# Reshaping a minibinder for a DUF4268 protein, swap by swap

The surface this binder covers is mostly helical, with oily and aromatic side chains set among polar groups and stretches of loop. It belongs to a DUF4268 domain-containing protein from Methanobrevibacter.

Target sequence: MASEKTVKRLQYEYWRKLNVVLIDDYPDFKPKMVKGNAYYLPLGNKFARISMSVNSIKKIQECKIIISHKQGLYNYLEQNKEQIENMVGIKLNWECKSDGNSYIGLFKYFDIVDEENWDDAIKWHLDIASMLFTEFSIWISMY

The starting minibinder has 89 residues and meets the target through its helices 2 and 4.

Starting sequence: MSEIDEAIDDLFDYLKSKNSKYSIRLAVSFAIAYPKIAGSSSAEYVQEKAKKMADSAESAKPSSSKDRRFGYRFQKKLQKVFKLAKKEK

Folding the sequences together gives this model.
């Protein structure tokens, strides 16, 4: 089992490697230094942001929209769920939590200690983030 | 040319510069959404631009991962159109 110190080091190195890909392939996004388990991207709305994250305990990676304390926005997006998913071409996980936050996104298996899988994991994070960014920019701008 | 028509042109020029099946689908999605905000204002103009792009779909190149890489430039153009559309209504 990986120590907390080892996991924090690997997370920092993972985001640094992700930033290299971001600079090369996603010129409109600005890289930033991230030390924690989540890399946030703004979405042009003060109630919503994209989160790319790793969870070393559950051994998953996630890429999701976080809607903070704006149930009306979540309800609006959920009412259009089928059209959004048709345009994205994939089914998403839609959750409205009791803590006032809502989540729309995807997760899959990923163990950060398996560094041979990092290139694929980084590609997945950025591909999903870009897909969520483009489609949800349309729908959020309509709200 | 009105300010909103200029913003619509700027958005569609950007989508056309990608010249992919994905950018065409995005243009169609925008054209469906636009009248819900703007009503009839410039709606025929938007529909005509999206139809022109959709008619080229058979000649468009297959989508790649790079063709789906839209970012803040796309978002800014989109937001400008909807901001102007909301002001007119």
């Amino acid at each position: 089992m990986a120590s907390e110190k080892t996991v924090k080091r690997l997370q920092y190195e993972y985001w640094r490697k992700l930033n290299v890909v971001l600079i090369d392939d996603y010129p409109d996004f600005k890289p930033k230094m991230v030390k924690g388990n989540a890399y946030y991207l703004p979405l042009g709305n003060k109630f919503a942001r994209i989160s790319m994250s790793v969870n070393s305990i559950k051994k998953i990676q996630e890429c999701k929209i976080i809607i903070s304390h704006k149930q009306g926005l979540y309800n609006y997006l959920e009412q259009n769920k089928e059209q959004i998913e048709n345009m994205v071409g994939i089914k998403l996980n839609w959750e409205c939590k009791s803590d006032g936050n809502s989540y729309i996104g995807l997760f899959k298996y990923f163990d950060i200690v398996d560094e041979e899988n990092w290139d694929d994991a980084i590609k997945w994070h950025l591909d999903i983030a870009s897909m969520l960014f483009t489609e949800f920019s349309i729908w959020i701008s309509m709200y | 040319m009105s300010e909103i028509d200029e913003a619509i042109d700027d958005l569609f020029d950007y989508l056309k510069s990608k010249n992919s099946k994905y950018s065409i689908r995005l243009a169609v999605s925008f054209a469906i959404a636009y009248p819900k905000i703007a009503g009839s204002s410039s709606a025929e103009y938007v529909q005509e631009k999206a139809k022109k792009m959709a008619d080229s779909a058979e000649s468009a190149k297959p989508s790649s991962s790079k063709d789906r890489r839209f970012g803040y430039r796309f978002q800014k153009k989109l937001q400008k159109v909807f901001k102007l559309a909301k002001k007119e209504k």

Every structure and binding verdict here comes from computation, not experiment. Each variant carries script-chosen swaps in the binder and is compared with the best design so far, the template.

## p.Lys36Gln/p.Ile37Val/p.Tyr72Val

On helix 2, Lys36 grazes target Met142 and Ile37 rests against it. On helix 4, Tyr72 contacts target Phe29, Pro42 and Phe133 and hydrogen-bonds to the Pro42 backbone.

The variant shows essentially unchanged predicted binding, so the template stays. Gln36 and Val37 both meet Met142, while Val72 lies against target Asp28. The tyrosine's contacts seem dispensable, unless the other swaps compensate.

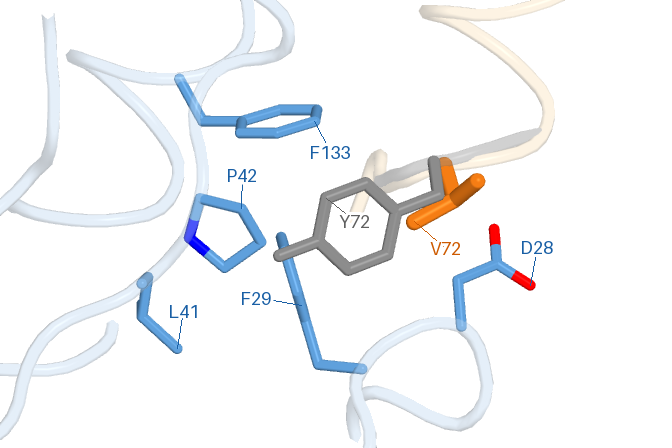
p.Tyr72Val, with the old side chain gray, the new one orange, and target residues including Asp28, Phe29, Pro42 and Phe133 blue. Throughout, dashed lines are the polar contacts of just the one model drawn; the text follows the consensus of the predictions, so the two can differ.

## p.Arg69Ile/p.Gly71Ile

In helix 4, Arg69 forms a salt bridge with target Asp25 and touches Tyr26. Gly71 skims target Asp28, Phe29 and Phe133.

Predicted binding goes down, and the swaps are dropped. No reliable pose emerges, so a lost salt bridge and crowding at the glycine's position are only possible causes.

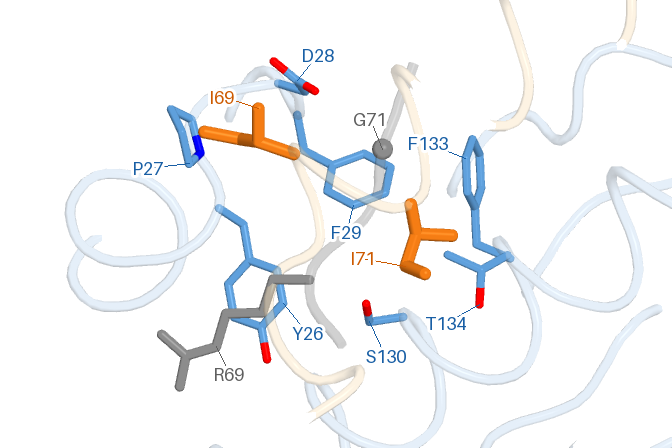
p.Arg69Ile/p.Gly71Ile laid onto the template's pose, near target Tyr26, Asp28, Phe29 and Phe133.

## p.Arg68Phe/p.Leu78Ser

Arg68 of helix 4 hydrogen-bonds to the backbone of target Val88 and, through its own backbone, to Ser130. Farther along, Leu78 leans on target Ser137 and Ile138.

Binding-wise, the prediction is greatly improved, and this becomes the template. The pose shifts, with Phe68 settling among target Leu22, Asp25, Tyr26, Leu41, Ala129, Ser130 and Phe133, its backbone bonded to Asp25. Ser78 only brushes target Ser141. An aromatic ring filling a largely hydrophobic pocket is the likely explanation, though the two swaps are not tested separately.

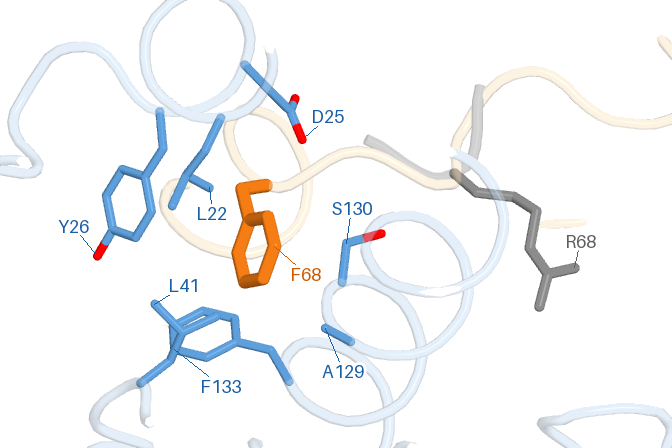
p.Arg68Phe, with the earlier binder laid onto the variant's pose, among target Leu22, Tyr26, Leu41 and Phe133.

## p.Lys36Thr/p.Tyr72Glu/p.Phe82Tyr

Lys36 now hydrogen-bonds to target Asn80 and lies against Trp139. On helix 4, Tyr72 touches target Tyr26, and Phe82 covers target Ser141 and Met142.

This variant shows far poorer predicted binding and is discarded. It cannot be placed with confidence. One suspect is Glu72, which brings negative charge toward target Asp25 and Asp28.

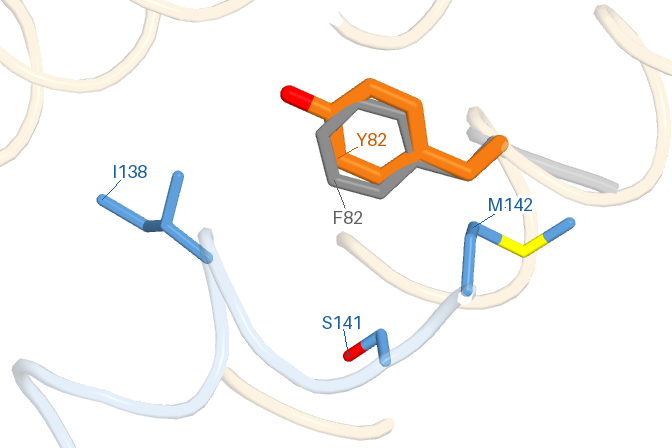
p.Phe82Tyr laid onto the template's pose, beside target Ile138, Ser141 and Met142.

## p.Arg25Trp/p.Ser29Tyr

Both helix 2 residues meet target Met87: binder Arg25 bonds to its backbone, and binder Ser29 sits against it.

Modelled binding falls sharply, leaving the template in place. The pose is uncertain, but two bulky rings may simply not fit where the helix runs close to the target.

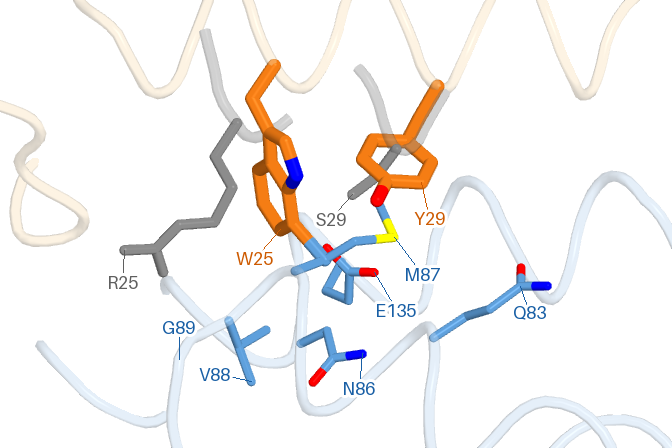
p.Arg25Trp/p.Ser29Tyr near target Gln83, Met87 and Glu135.

## p.Tyr22Phe/p.Arg25Glu

On helix 2, binder Tyr22 hydrogen-bonds to target Glu135, and binder Arg25 to the backbone of target Met87.

In binding terms, the variant is predicted to be badly impaired, and it is set aside. There is no dependable pose to inspect. Each swap removes a hydrogen-bond donor, and the glutamate also reverses a charge, either of which could matter.

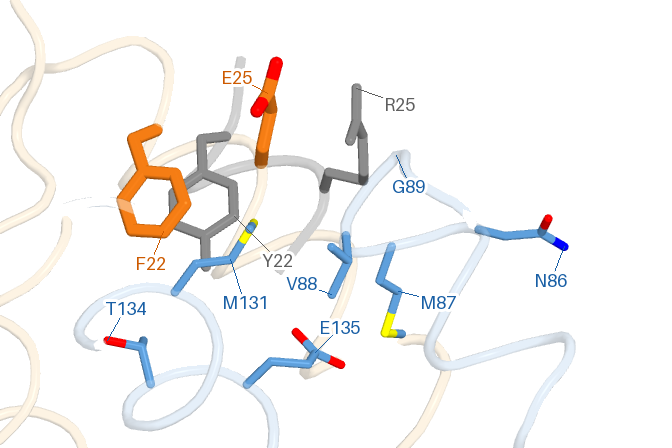
p.Tyr22Phe/p.Arg25Glu near target Met87, Val88 and Glu135.

## p.Lys36Gln/p.Arg69Lys/p.Gln75Lys

Lys36 contacts target Asn80 and Trp139. Arg69 bonds to the backbones of target Asp24 and Asp25 and touches Pro27. Gln75, on helix 4, hydrogen-bonds to target Ser137 and the Leu43 backbone while resting on Phe133.

The variant shows much weaker computed binding, has no trustworthy pose and is not kept. Lys75 may be a poor substitute, since it cannot both donate and accept hydrogen bonds as glutamine does.

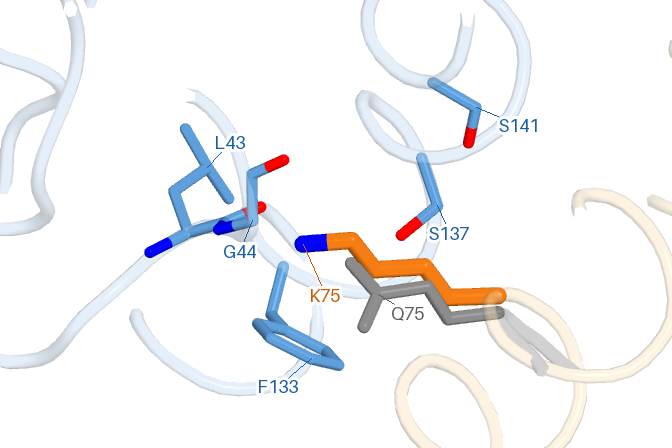
p.Gln75Lys laid onto the template's pose, beside target Leu43, Phe133 and Ser137.

## p.Leu26Lys/p.Ile37Leu/p.Phe68Asn

On helix 2, Leu26 touches target Thr134, and Ile37 meets target Ile138, Trp139 and Met142. Phe68 occupies its pocket.

Expected binding drops steeply, so the template holds. In a shifted pose, Lys26 makes a salt bridge with target Asp28 and a hydrogen bond with Thr134, and Leu37 keeps the isoleucine's partners. Asn68, however, merely grazes target Pro27 and Lys30. A small polar amide probably has little to offer the oily pocket.

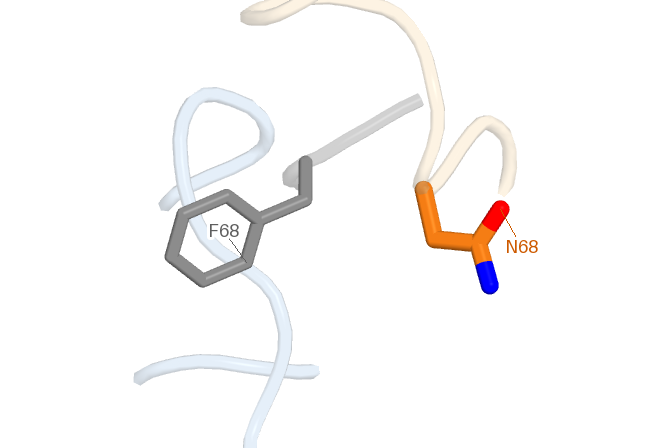
p.Phe68Asn, with the template laid onto the variant's pose.

## p.Asp67Leu/p.Gln75Ile

Asp67, in the loop before helix 4, sits near the like-charged target Asp25. Gln75 bonds to target Leu43 and Ser137.

Binding-wise, the model finds this variant severely impaired, and it is dropped. Leu67 removes the charge clash but hardly reaches the target. Ile75 still touches target Phe133 and Ser137 yet loses the hydrogen bonds, suggesting that packing alone is not enough there.

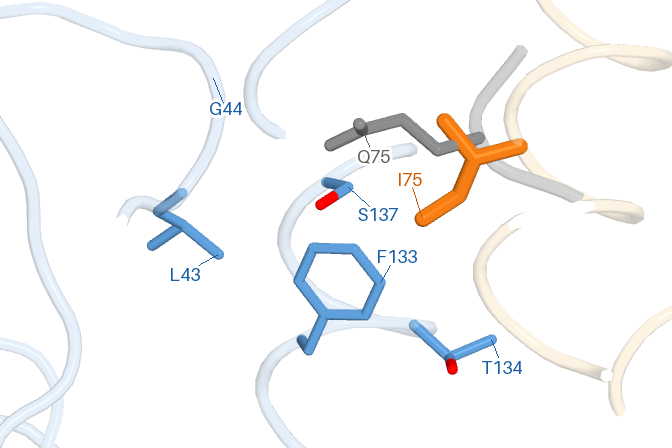
p.Gln75Ile beside target Leu43, Phe133 and Ser137.

## p.Ala33Leu/p.Phe68Leu

Ala33 of helix 2 rests on target Trp139, while Phe68 reaches into the pocket as far as target Leu22 and Leu41.

The variant shows far worse predicted binding and is not adopted. Leu33 spreads across target Met87, Ile138, Trp139 and Met142, but neighboring helix 2 contacts disappear. Leu68 retains only target Ser130 and Phe133. Leucine may be too small for the pocket, too large in the alanine's place, or both.

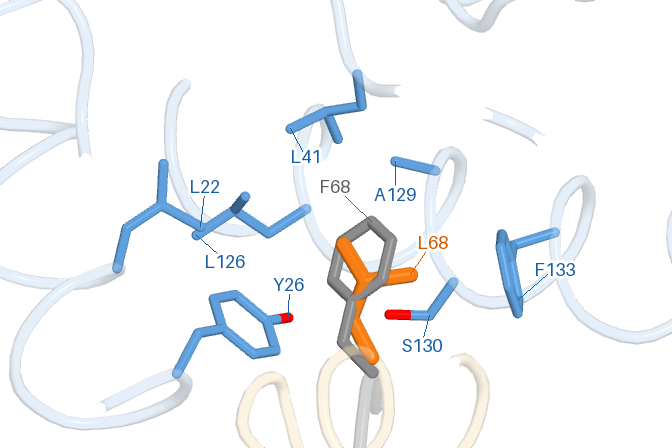
p.Phe68Leu with target Leu22, Tyr26, Leu41, Ser130 and Phe133.

## p.Ile37Tyr/p.Lys66Arg/p.Phe68Met

Ile37 lies against target Ile138, Trp139 and Met142. Loop residue Lys66 skims target Asp127 and Ser130, and Phe68 fills the pocket.

Computed binding goes far down, and the template is retained. No convincing pose is available to explain why. Flexible methionine may replace a flat ring poorly, though the other swaps could contribute.

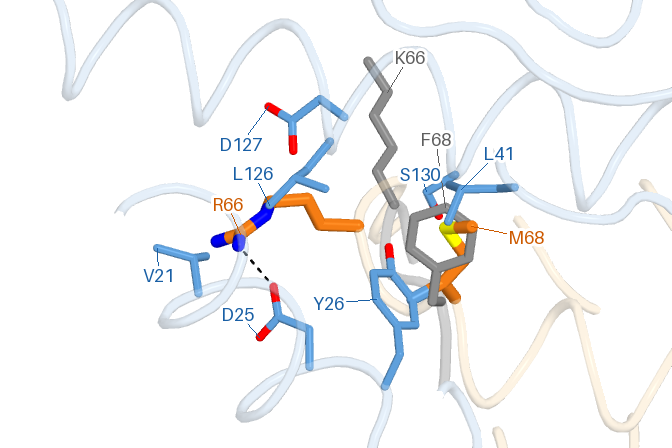
p.Lys66Arg/p.Phe68Met near target Tyr26, Leu41, Asp127 and Ser130.

## p.Lys66Tyr/p.Asp67Ser/p.Tyr72Val

Lys66 makes only glancing contact, Asp67 lies close to target Asp25, and Tyr72 touches target Tyr26.

Binding is predicted to be improved, making this the new template. Tyr66 lies across target Ser130, Met131, Thr134 and Glu135, hydrogen-bonding to the last. Ser67 contributes little contact but carries no charge, and Val72 meets target Tyr26 and Phe133. Added loop packing and reduced repulsion plausibly both help.

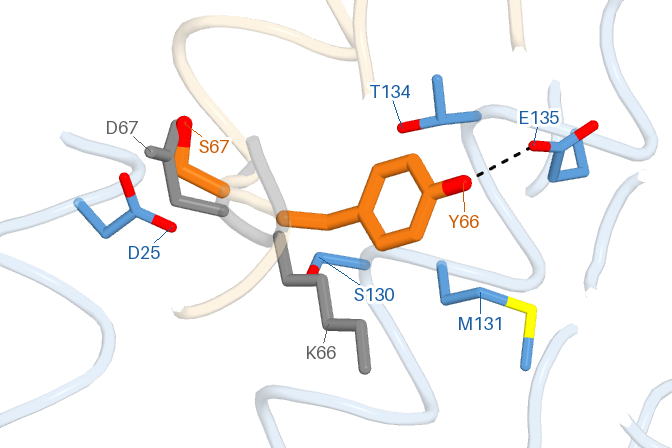
p.Lys66Tyr/p.Asp67Ser with target Asp25, Ser130, Met131 and Glu135.

## p.Tyr66Lys/p.Ser67Asp/p.Phe68Arg

These swaps restore three starting residues. They replace Tyr66 on the patch around target Met131, Ser67 near target Asp25, and Phe68 in the pocket.

The variant shows much poorer modelled binding and is rejected. Lys66 and Asp67 find no lasting partners, and Arg68 pairs with target Asp127 instead of filling the pocket. Binder Arg69 also loses its bonds to target Asp24 and Asp25. A salt bridge apparently cannot repay these losses.

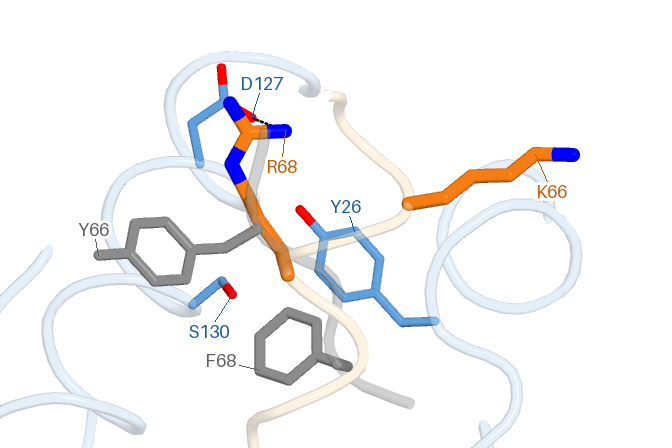
p.Tyr66Lys/p.Phe68Arg, with the template laid onto the variant's pose, near target Tyr26, Asp127 and Ser130.

## p.Arg25Lys/p.Arg69Lys/p.Phe82Ala

Binder Arg25 bonds to the backbones of target Met87 and Val88. Arg69 engages target Asp24, Asp25 and Pro27, and Phe82 presses on target Ile138 and Met142.

Predicted binding goes up, and all three swaps enter the template. Lys25 rests on Met87, Lys69 preserves the backbone-mediated bonds to Asp25, and Ala82 touches target Ser141. Binder Phe30 and Tyr34 now reach target Met142, and binder Ser29 bonds to target Glu135. Removing the ring may let helix 2 settle closer. Lys69 also looks less likely to have caused the earlier decline alongside p.Gln75Lys.

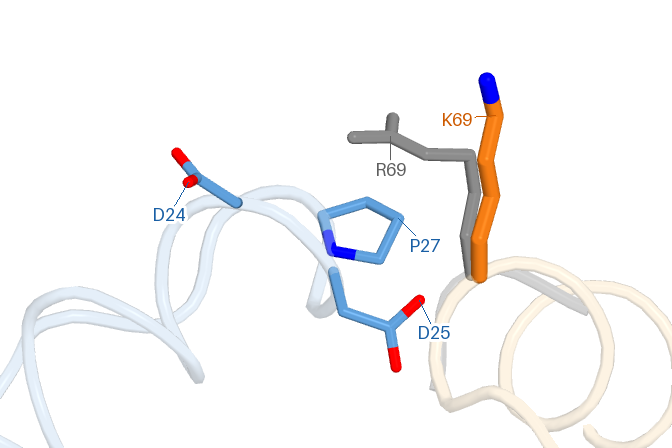
p.Arg69Lys beside target Asp24, Asp25 and Pro27.

## p.Leu26Tyr/p.Lys86Leu

Binder Leu26 touches target Thr134. Binder Lys86, late in helix 4, hydrogen-bonds to the backbones of target Ser141 and Tyr143.

Binding-wise, the variant is predicted to be impaired, and the template stands. The new tyrosine adds contact with target Glu135 and Ile138, but Leu86 barely reaches Ser141. Losing the lysine's hydrogen bonds may outweigh the extra packing.

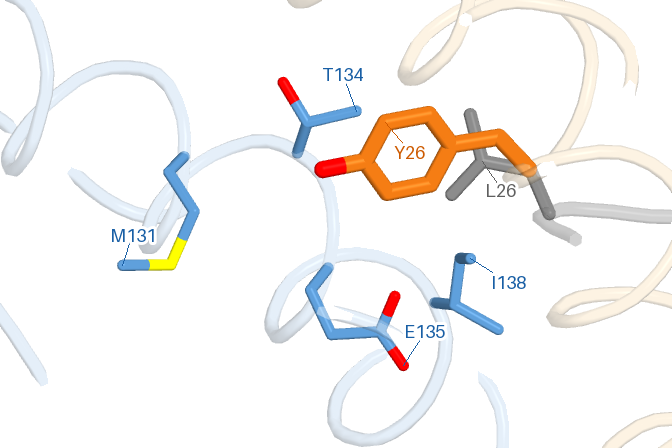
p.Leu26Tyr with target Thr134, Glu135 and Ile138.

## p.Ile37Asp/p.Tyr66Phe

In this template, Ile37 contacts target Met142, and Tyr66 lies on target Ser130 and Met131.

The variant shows about the same expected binding and is not carried forward. Phe66 keeps the tyrosine's partners, while Asp37 makes no stable contact. Neither the hydroxyl nor the isoleucine's packing appears essential at this stage.

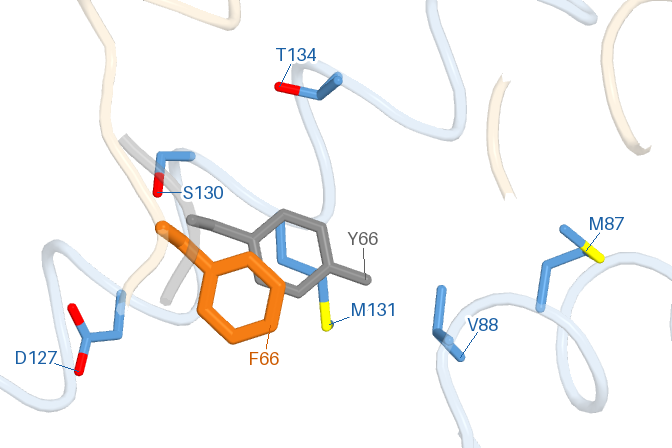
p.Tyr66Phe near target Ser130, Met131 and Thr134.

## p.Ser20Asp/p.Phe74Ile

Ser20 sits in a binder loop without consistent target contact. Phe74, on helix 4, covers target Thr134 and Ile138.

Computed binding rises, and both swaps are kept. Asp20 likewise has no steady partner, and Ile74 touches the same residues as the ring did. On helix 2, Leu26 gains target Ile138, while Ser29 and Ile32 gain target Trp139. A slimmer side chain may permit that adjustment, but the swapped residues' own contacts do not explain the gain.

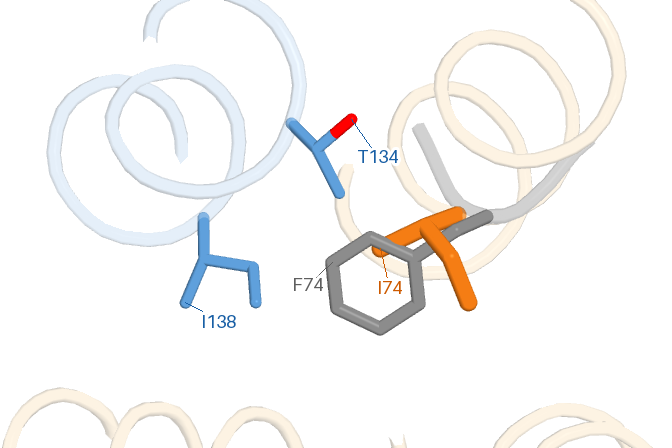
p.Phe74Ile against target Thr134 and Ile138.

## What this target wants from a binder

The p.Ser20Asp/p.Phe74Ile variant is the best overall, with a confidently modelled interface and far better predicted binding than the start. In full, it carries p.Ser20Asp/p.Arg25Lys/p.Lys66Tyr/p.Asp67Ser/p.Arg68Phe/p.Arg69Lys/p.Tyr72Val/p.Phe74Ile/p.Leu78Ser/p.Phe82Ala.

Final sequence: MSEIDEAIDDLFDYLKSKNDKYSIKLAVSFAIAYPKIAGSSSAEYVQEKAKKMADSAESAKPSSSYSFKFGVRIQKKSQKVAKLAKKEK

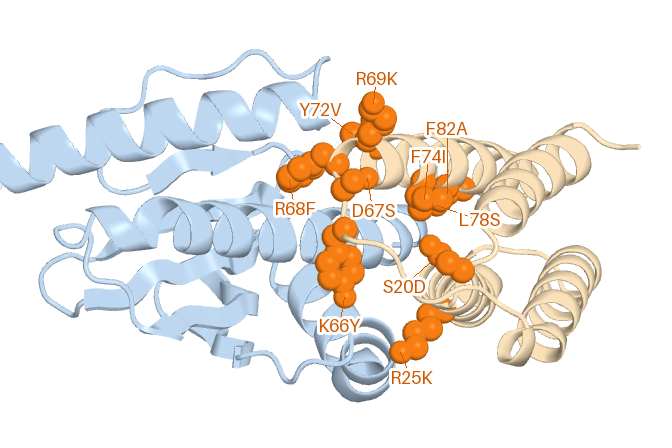
The final complex, with the target pale blue, the binder pale orange and side chains that differ from the start as orange spheres.

The predictions most clearly favor phenylalanine at binder position 68, in the pocket lined by target Leu22, Tyr26, Leu41 and Phe133. Every variant replacing it, whether with asparagine, leucine, methionine or arginine, fares far worse, although each includes other swaps. In the adjoining binder loop, they favor a ring at 66 together with an uncharged residue at 67.

Along helix 4, the favored designs keep hydrogen bonds from the backbone at 68 and 69 to target Asp25, from Gln75 to target Leu43 and Ser137, and from Lys86 to target Ser141 and Tyr143. Compact hydrophobic side chains suffice at binder positions 72, 74 and 82, while helix 2 lays a mostly nonpolar face over target Met87, Ile138, Trp139 and Met142.

With the caution that swaps always come in groups, the predictions favor a positive residue at binder position 25 and small ones at 29 and 33. They argue against placing acids near target Asp25, removing the hydrogen-bonding side chains of Gln75 and Lys86, or leaving the pocket without its ring.